Minibinder edits against an EfeO-type cupredoxin-like domain

The binder covered a surface made mostly of β-strands, where nonpolar side chains lay among several arginines and a few acidic residues. The target was an EfeO-type cupredoxin-like domain-containing protein from an Actinomycetota bacterium.

Target sequence: MRRGYGWVIASALVLSACGSGPSPQALARNEPPPTTTTTTLPPEGVAVVTITNGKFTPALLELDLEKQWIVRWINDDPPREYVLTAKEFESPTLLPGDSWEFDFSGLKPAIYRYRTFIGNQRIPGMVDTRPER

Starting binder, 77 residues: GYYDYFRRNFRNSFDNVFDFFYYEAREQGYPISYAEAEELTRRFIREYREDLEDDDDDDWGFLLAEYFLRRFIRRNR

This is the structural model for those sequences.
Amino acid sequence: MRRGYGWVIASALVLSACGSGPSPQALARNEPPPTTTTTTLPPEGVAVVTITNGKFTPALLELDLEKQWIVRWINDDPPREYVLTAKEFESPTLLPGDSWEFDFSGLKPAIYRYRTFIGNQRIPGMVDTRPER
Amino acid sequence: GYYDYFRRNFRNSFDNVFDFFYYEAREQGYPISYAEAEELTRRFIREYREDLEDDDDDDWGFLLAEYFLRRFIRRNR
Repeated sequence: MRRGYGWVIASALVLSACGSGPSPQALARNEPPPTTTTTTLPPEGVAVVTITNGKFTPALLELDLEKQWIVRWINDDPPREYVLTAKEFESPTLLPGDSWEFDFSGLKPAIYRYRTFIGNQRIPGMVDTRPER
Repeated sequence: GYYDYFRRNFRNSFDNVFDFFYYEAREQGYPISYAEAEELTRRFIREYREDLEDDDDDDWGFLLAEYFLRRFIRRNR
């Protein structure tokens, strides 16, 4: 039995593990989660980069803009939080389990360098939107 | 190993990229000749020249070289 004043979601002691943040379901996307047990493939046009062990996976993403123009980063590196920065974008703080998307369709085909930090250590990443070679 | 050496000491120069491609390809079980390593290096530099000239590009330079080599091996077996 615990005294109940430690909760930041004051009206919901159920913070206790249910629904307090993006969970596996909320990680998906803006679309409503299917209750019909559909496949778990990402939406069309979305490429995924996962943050694990203080690294981007893949660290360099090839993005064929005819097939994929949105990159979704998923922070699967608890307990760390990340902010992704580039000249072209800056993410919000990504808590463990959070995801964030950026649409590259409005940018020129190029290599886009971005980074995050663990303390003072820079963690590099790239999105290459140029045509296949 | 050579991988850790290159990761720590990478410079965006022909000789460094050549050495990385030649020795790391062998480490990954796909040895290439000197001539192949030279051609691969020339192709790498040509493809990424603008991306390699940024002021703080050593981290990204190594990332690009590693990616380029893995892609090459994957596509050529």

The binder met this surface with its third and fourth helices and the acidic loop between them. Each candidate was made from the incumbent, the best design up to that point, and compared with it. All structures and changes in binding described here were computed, and none was measured.

1. Y67R replaced a fourth-helix tyrosine that lay against the target's Leu60 and Glu62 and hydrogen-bonded to the latter. The predicted consequence for complex formation was a gain. Arg67 kept both neighbours and formed a salt bridge with the target's Asp128, while binder Arg71 gained one with Glu132. A positive charge probably suited these acidic residues, despite the target's Arg130 nearby. The candidate became the incumbent.

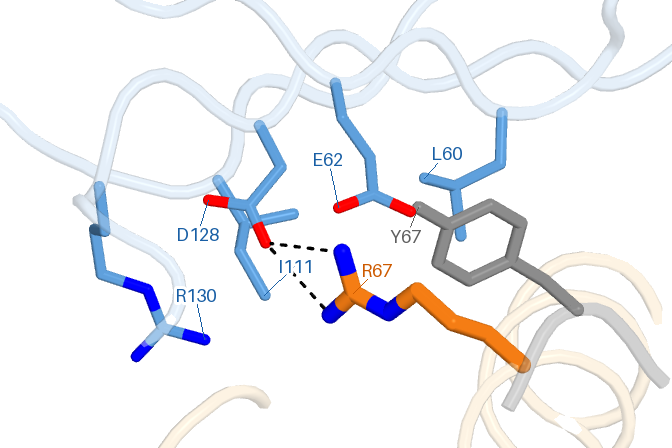
Y67R near the target's Leu60, Glu62, Asp128 and Arg130, with the old side chain gray, the new one orange and target residues blue. Each close-up shows one of several predicted models, with close polar atoms joined by dashes; the description keeps to bonds found in a majority of the models.

2. L63Y changed a fourth-helix leucine nestled among the target's Ala59, Leu60, Pro124, Gly125 and Met126. What it did to this binder was lower the predicted affinity. Tyr63 touched only Ala59 and Met126, and binder Trp60 lost a hydrogen bond to the backbone of the target's Tyr114. The rigid ring seemed to fit this nonpolar patch less well than leucine.

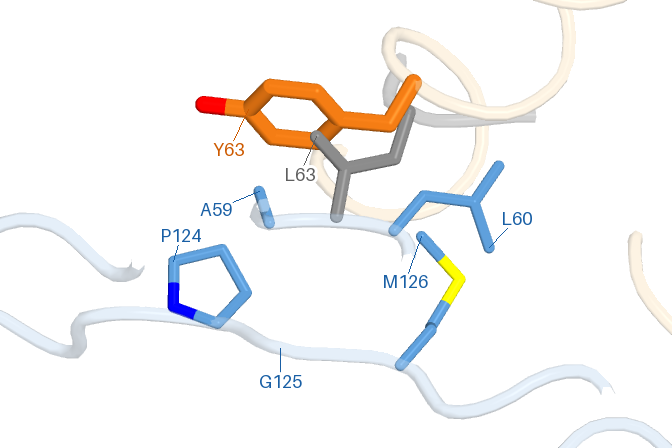
L63Y among the target's Ala59, Leu60, Pro124, Gly125 and Met126.

3. L63W put tryptophan in place of the same leucine, against the same target patch. My read on it was a probable large loss in predicted affinity. The candidate could not be placed reliably on the target, so its contacts were unknown. The double ring may have been too bulky for the space.

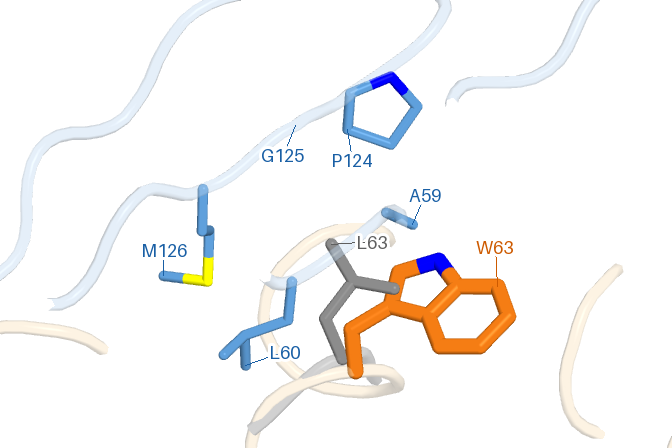
L63W laid onto the earlier design's pose, beside the target's Ala59, Leu60, Pro124, Gly125 and Met126.

4. D58G removed a loop aspartate that had no lasting contact with the target. Incorporating it was predicted to boost affinity greatly. Gly58 made no steady contact either, but binder Glu53 gained a backbone hydrogen bond to the target's Arg113, Trp60 settled against Tyr114, and Arg67 formed a salt bridge with Glu62. Glycine can adopt backbone angles that other residues disfavor, and perhaps let the loop and adjoining helix seat better. This became the incumbent.

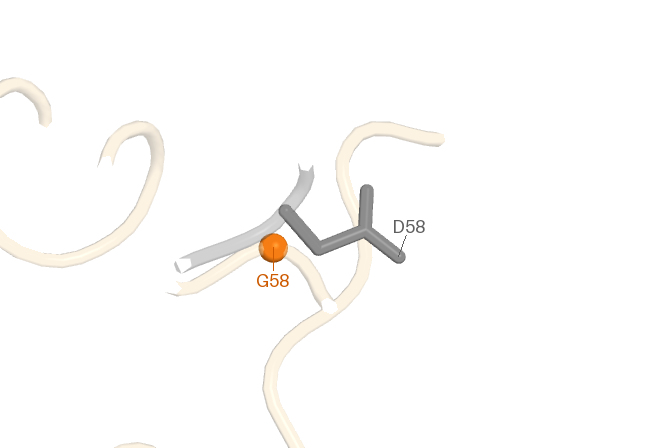
D58G, with no target residue close enough to be drawn.

5. W60D replaced the fourth-helix tryptophan that lay across the target's Arg113, Tyr114, Arg115, Pro124 and Met126 and hydrogen-bonded to the backbone of Tyr114 and Gly125. Its predicted consequence for complex formation was a large loss. No dependable binding position emerged. Although aspartate complemented the nearby arginines in charge, it presumably could not replace the broad surface of the indole ring.

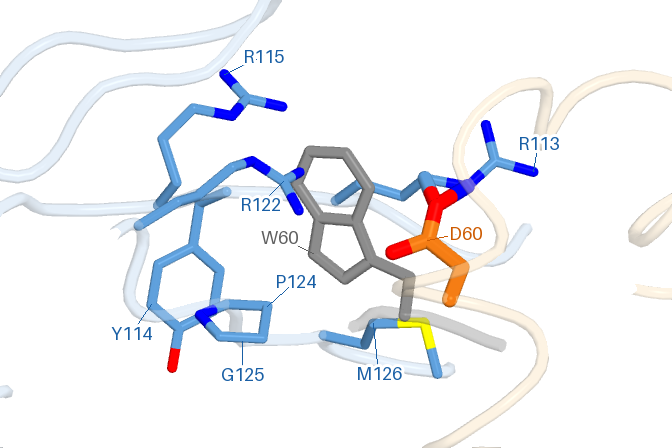
W60D among the target's Arg113, Tyr114, Arg115, Pro124, Gly125 and Met126.

6. L63F exchanged the leucine touching the target's Ala59, Pro124, Gly125 and Met126 for phenylalanine. In this binder, the edit lowered predicted affinity. Phe63 reached only Ala59 and Met126, and binder Trp60 no longer rested on the target's Tyr114, though Leu64 picked up Ile111. Since phenylalanine lacks tyrosine's hydroxyl, the ring itself looked like the difficulty.

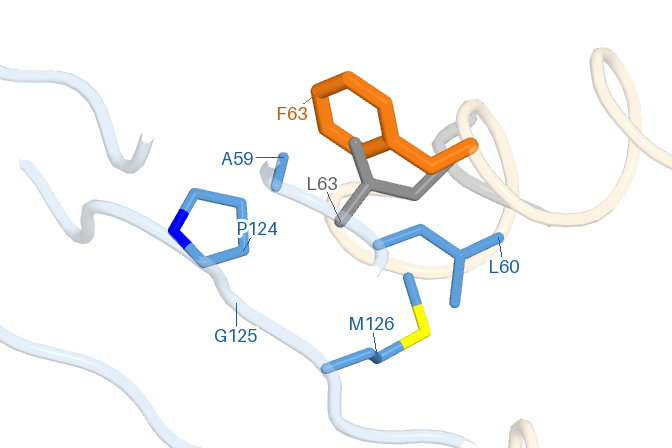
L63F beside the target's Ala59, Leu60, Pro124, Gly125 and Met126.

7. L63Y+R75L changed that leucine together with a fourth-helix arginine, which made a salt bridge with the target's Glu132 and a hydrogen bond to the backbone of Arg133. I read the pair as a probable loss in predicted affinity. Tyr63 touched the target's Ala59, Leu60, Pro124 and Met126 but not Gly125, and binder Trp60 again lifted off Tyr114. Leu75 held no steady contact. Either edit could have contributed, though tyrosine alone had already fared worse.

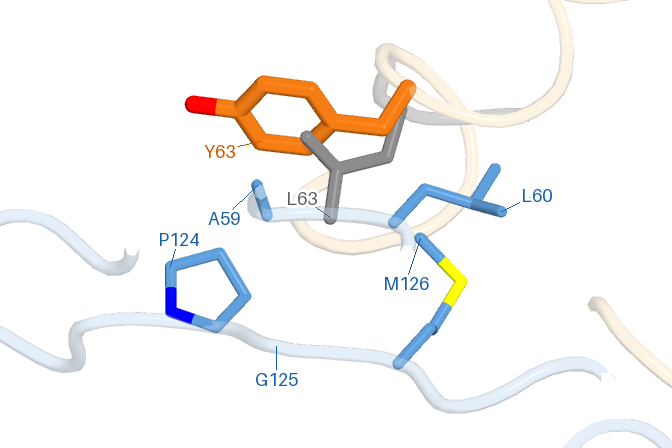
L63Y with the target's Ala59, Leu60, Pro124, Gly125 and Met126.

8. D59E+G61A lengthened a loop aspartate that paired with the target's Arg122 and touched Pro124, and replaced a fourth-helix glycine with no steady target contact. Incorporating both was predicted to boost affinity. Glu59 formed salt bridges with both Arg115 and Arg122 of the target, and binder Leu64 gained contact with Ile111. Ala61 stayed off the target, but alanine favors a helix more than glycine does. Longer reach or a steadier helix could have explained the gain, and both edits entered the incumbent.

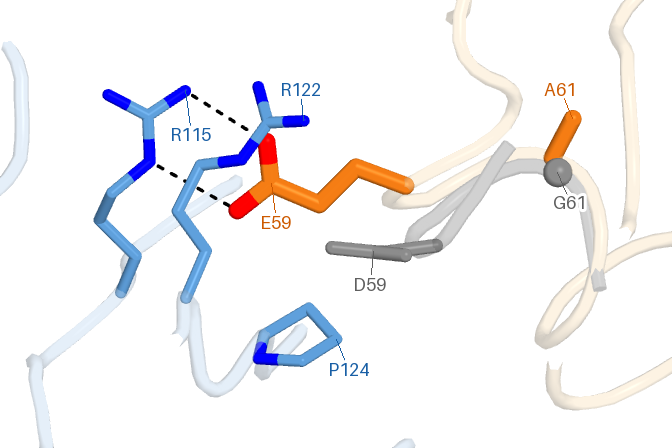
D59E+G61A with the target's Arg115, Arg122 and Pro124.

9. F44L shrank a third-helix phenylalanine that made no sustained contact with the target. The predicted consequence for complex formation was a loss. Leu44 also stayed clear of the target, while binder Leu64 lost Ile111 and Asp57 came against Arg122. These contacts did not readily explain the result; Phe44 may have supported the binder's own fold.

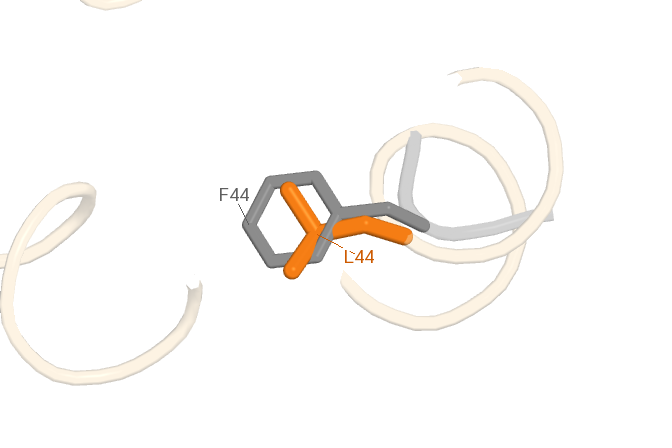
F44L, with no target residue near enough to be shown.

10. W60D+R67H replaced both the tryptophan spanning the target's Arg113 to Met126 patch and the arginine that touched its Leu60 and paired with Glu62 and Asp128. Together they sharply lowered this binder's predicted affinity. The modelling gave no trustworthy arrangement of the complex. W60D alone had done similar damage, so little could be learned about histidine.

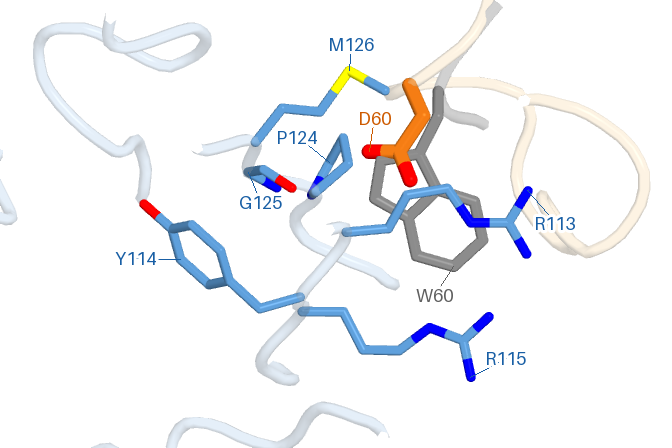
W60D laid onto the earlier design's pose, with the target's Arg113, Tyr114, Arg115, Pro124, Gly125 and Met126.

11. W60F+R71K put a smaller aromatic ring in place of that tryptophan and swapped a fourth-helix arginine, paired with the target's Glu62, for lysine. My read was a probable steep drop in predicted affinity. Lys71 kept the salt bridge. Phe60 still touched the target's Arg113, Tyr114, Pro124 and Met126, but lost Arg115 and both backbone hydrogen bonds. That pointed to the smaller ring and missing indole NH, although neither edit was tested alone.

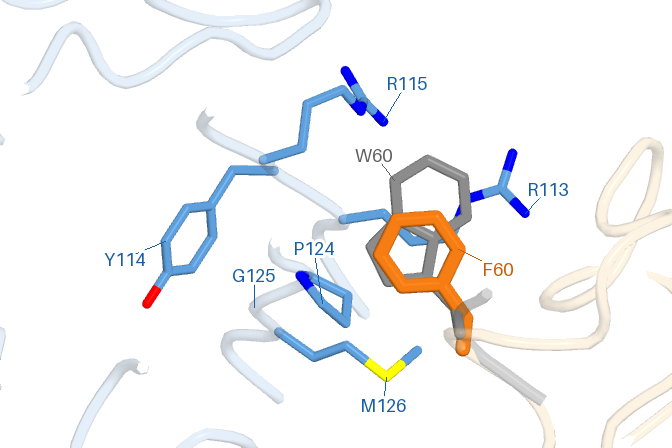
W60F beside the target's Arg113, Tyr114, Arg115, Pro124, Gly125 and Met126.

12. E59K+L64T reversed the charge of the glutamate paired with the target's Arg115 and Arg122, and replaced a fourth-helix leucine touching its Leu60, Ile111 and Met126. Incorporating them was predicted to reduce affinity greatly. The binder's placement became uncertain. Lysine could have repelled the arginines, and threonine offered less nonpolar surface and less support for a helix, but the two effects could not be separated.

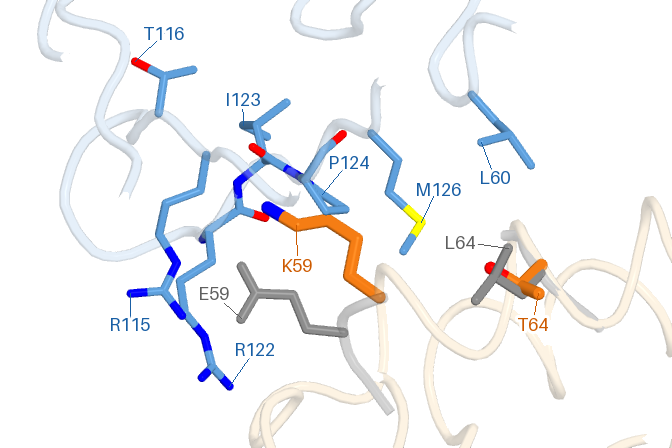
E59K+L64T laid onto the earlier design's pose, near the target's Leu60, Arg115, Arg122, Pro124 and Met126.

13. E47D+W60D shortened a third-helix glutamate that grazed the target's Arg133 and removed the tryptophan held against Arg113, Tyr114, Arg115, Pro124 and Met126. Their predicted consequence for complex formation was a large loss. Asp47 only brushed the target's Arg130 and Arg133. Asp60 formed salt bridges with Arg113 and Arg122 and touched Met126, but binder Glu53 lost its hydrogen bond and Glu59 its pairing with Arg115. As W60D alone had suggested, opposite charge seemed a poor substitute for the indole.

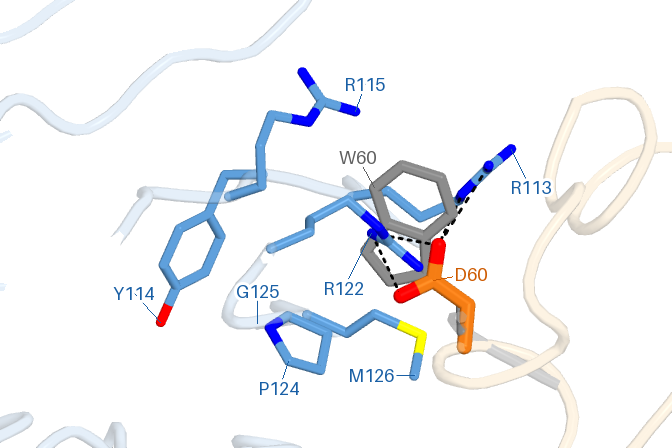
W60D with the target's Arg113, Arg115, Arg122, Pro124 and Met126.

14. E59D returned the loop glutamate, which bridged the target's Arg115 and Arg122 and touched Pro124, to aspartate. It left this binder's predicted affinity about unchanged. Asp59 kept Arg122 and Pro124 but no longer paired with Arg115, so that salt bridge appeared dispensable. Because Ala61 remained, the result suggested that G61A had supplied much of the gain in candidate 8. The incumbent kept Glu59.

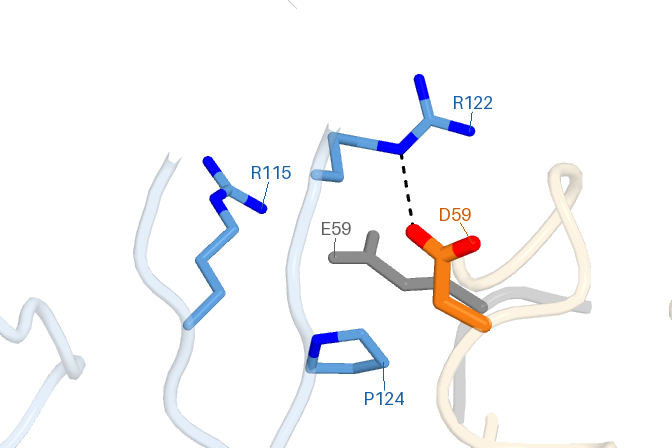
E59D beside the target's Arg115, Arg122 and Pro124.

15. L63Y was applied to the current incumbent, whose leucine touched the target's Ala59, Pro124, Gly125 and Met126. My read here was a probable large loss in predicted affinity. Tyr63 retained only Ala59 and Met126. Binder Trp60 lost its close fit against the target's Tyr114 and picked up Arg122, while Glu59 lost its salt bridge with Arg115. The ring apparently disturbed its neighbours as well as fitting poorly itself.

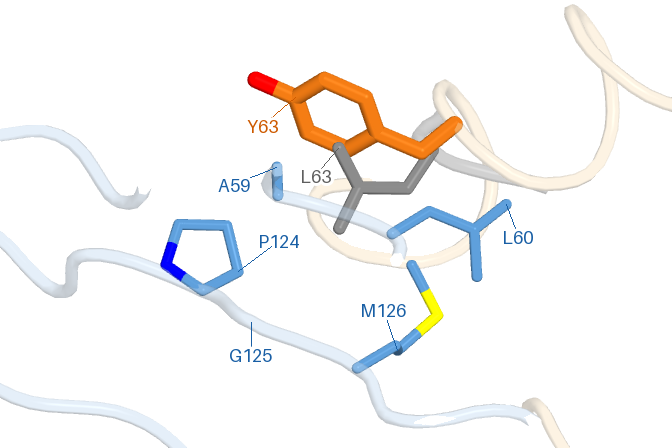
L63Y near the target's Ala59, Leu60, Pro124, Gly125 and Met126.

16. W60L substituted leucine for the tryptophan that covered the target's Pro124 and Met126 region and hydrogen-bonded to the backbone of Tyr114 and Gly125. Incorporating it was predicted to reduce affinity sharply. No credible bound arrangement was found. Nonpolar character alone was seemingly not enough, since leucine had neither the flat area nor the hydrogen-bond donor.

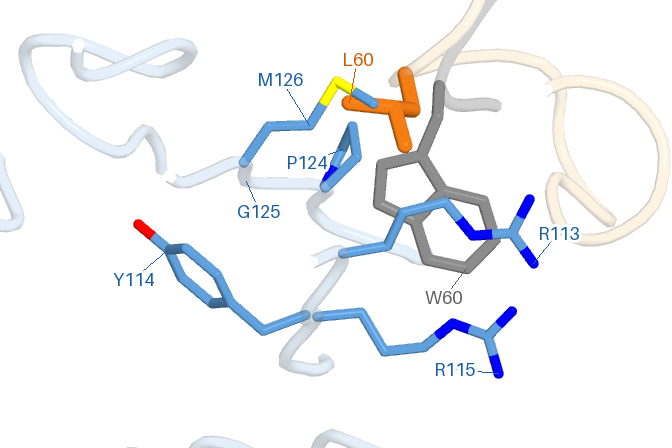
W60L laid onto the earlier design's pose, among the target's Arg113, Tyr114, Arg115, Pro124, Gly125 and Met126.

17. R67A cut back the arginine that leaned on the target's Leu60 and paired with Glu62 and Asp128. The predicted consequence for complex formation was a large loss. Ala67 scarcely reached Leu60 and Glu62. Binder Glu59 also lost the target's Arg115, and Trp60 its hydrogen bond to Tyr114. A new salt bridge from binder Glu47 to Arg130 did not compensate, which suggested that the long, positive side chain helped hold the helix in place.

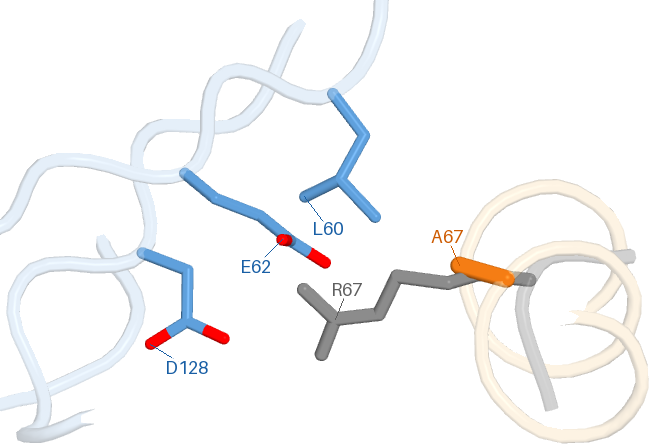
R67A beside the target's Leu60, Glu62 and Asp128.

18. D55N+L63V neutralized a loop aspartate that lightly touched the target's Arg113, and shortened the leucine set against Ala59, Pro124, Gly125 and Met126. The pair greatly lowered this binder's predicted affinity, and its position on the target could not be established. Valine may have been too short for the patch and less suited to a helix, but the lost negative charge could also have mattered.

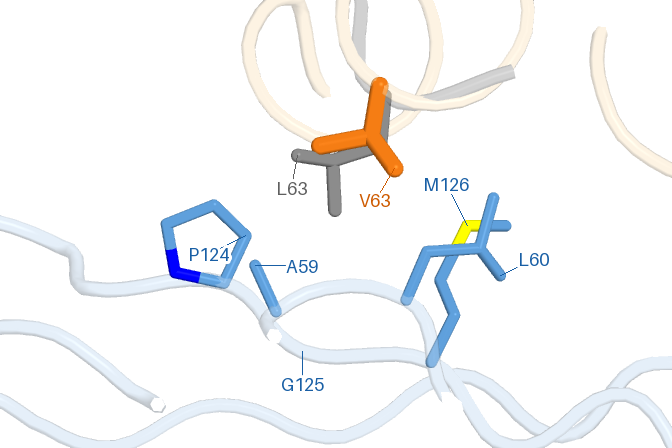
L63V laid onto the earlier design's pose, with the target's Ala59, Leu60, Pro124, Gly125 and Met126.

The best design overall was candidate 8, which carried Y67R+D58G+D59E+G61A. It had a confidently modelled interface and was predicted to bind far better than the starting binder.

Final sequence: GYYDYFRRNFRNSFDNVFDFFYYEAREQGYPISYAEAEELTRRFIREYREDLEDDDDGEWAFLLAERFLRRFIRRNR

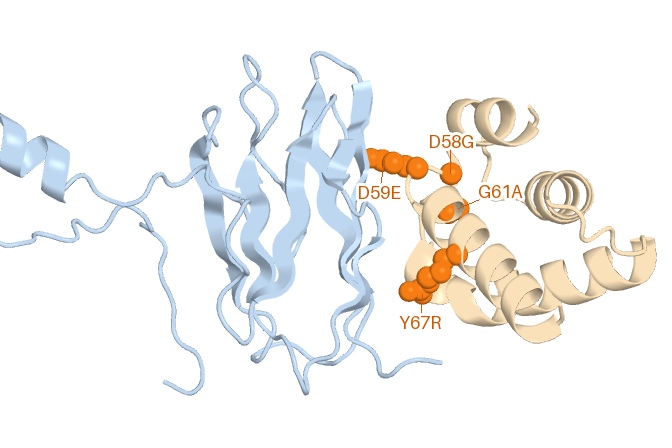
The whole final complex, with the target pale blue, the binder pale orange and the side chains that differ from the start as orange spheres.

For this target, the predictions favored an interface built around the binder's fourth helix. Position 60 called for tryptophan, whose broad ring lay between the target's arginines and its Pro124 and Met126 while hydrogen-bonding to the backbone. Position 63 called for leucine against the target's Ala59, Pro124, Gly125 and Met126. Binder Leu64 and Tyr48 added nonpolar contact at Ile111, though neither was tested alone.

Around that core, the predictions favored matched charges: arginine at binder position 67 for the target's Glu62 and Asp128, and either acidic residue at 59 for Arg122. Away from direct contact, they favored glycine at loop position 58, phenylalanine at 44 and probably alanine at helix position 61. They disfavored smaller or acidic replacements for Trp60, aromatic rings at 63 and cutting Arg67 back to alanine. Lysine at 59, threonine at 64 and valine at 63 also looked worth avoiding, although each was seen only alongside another edit.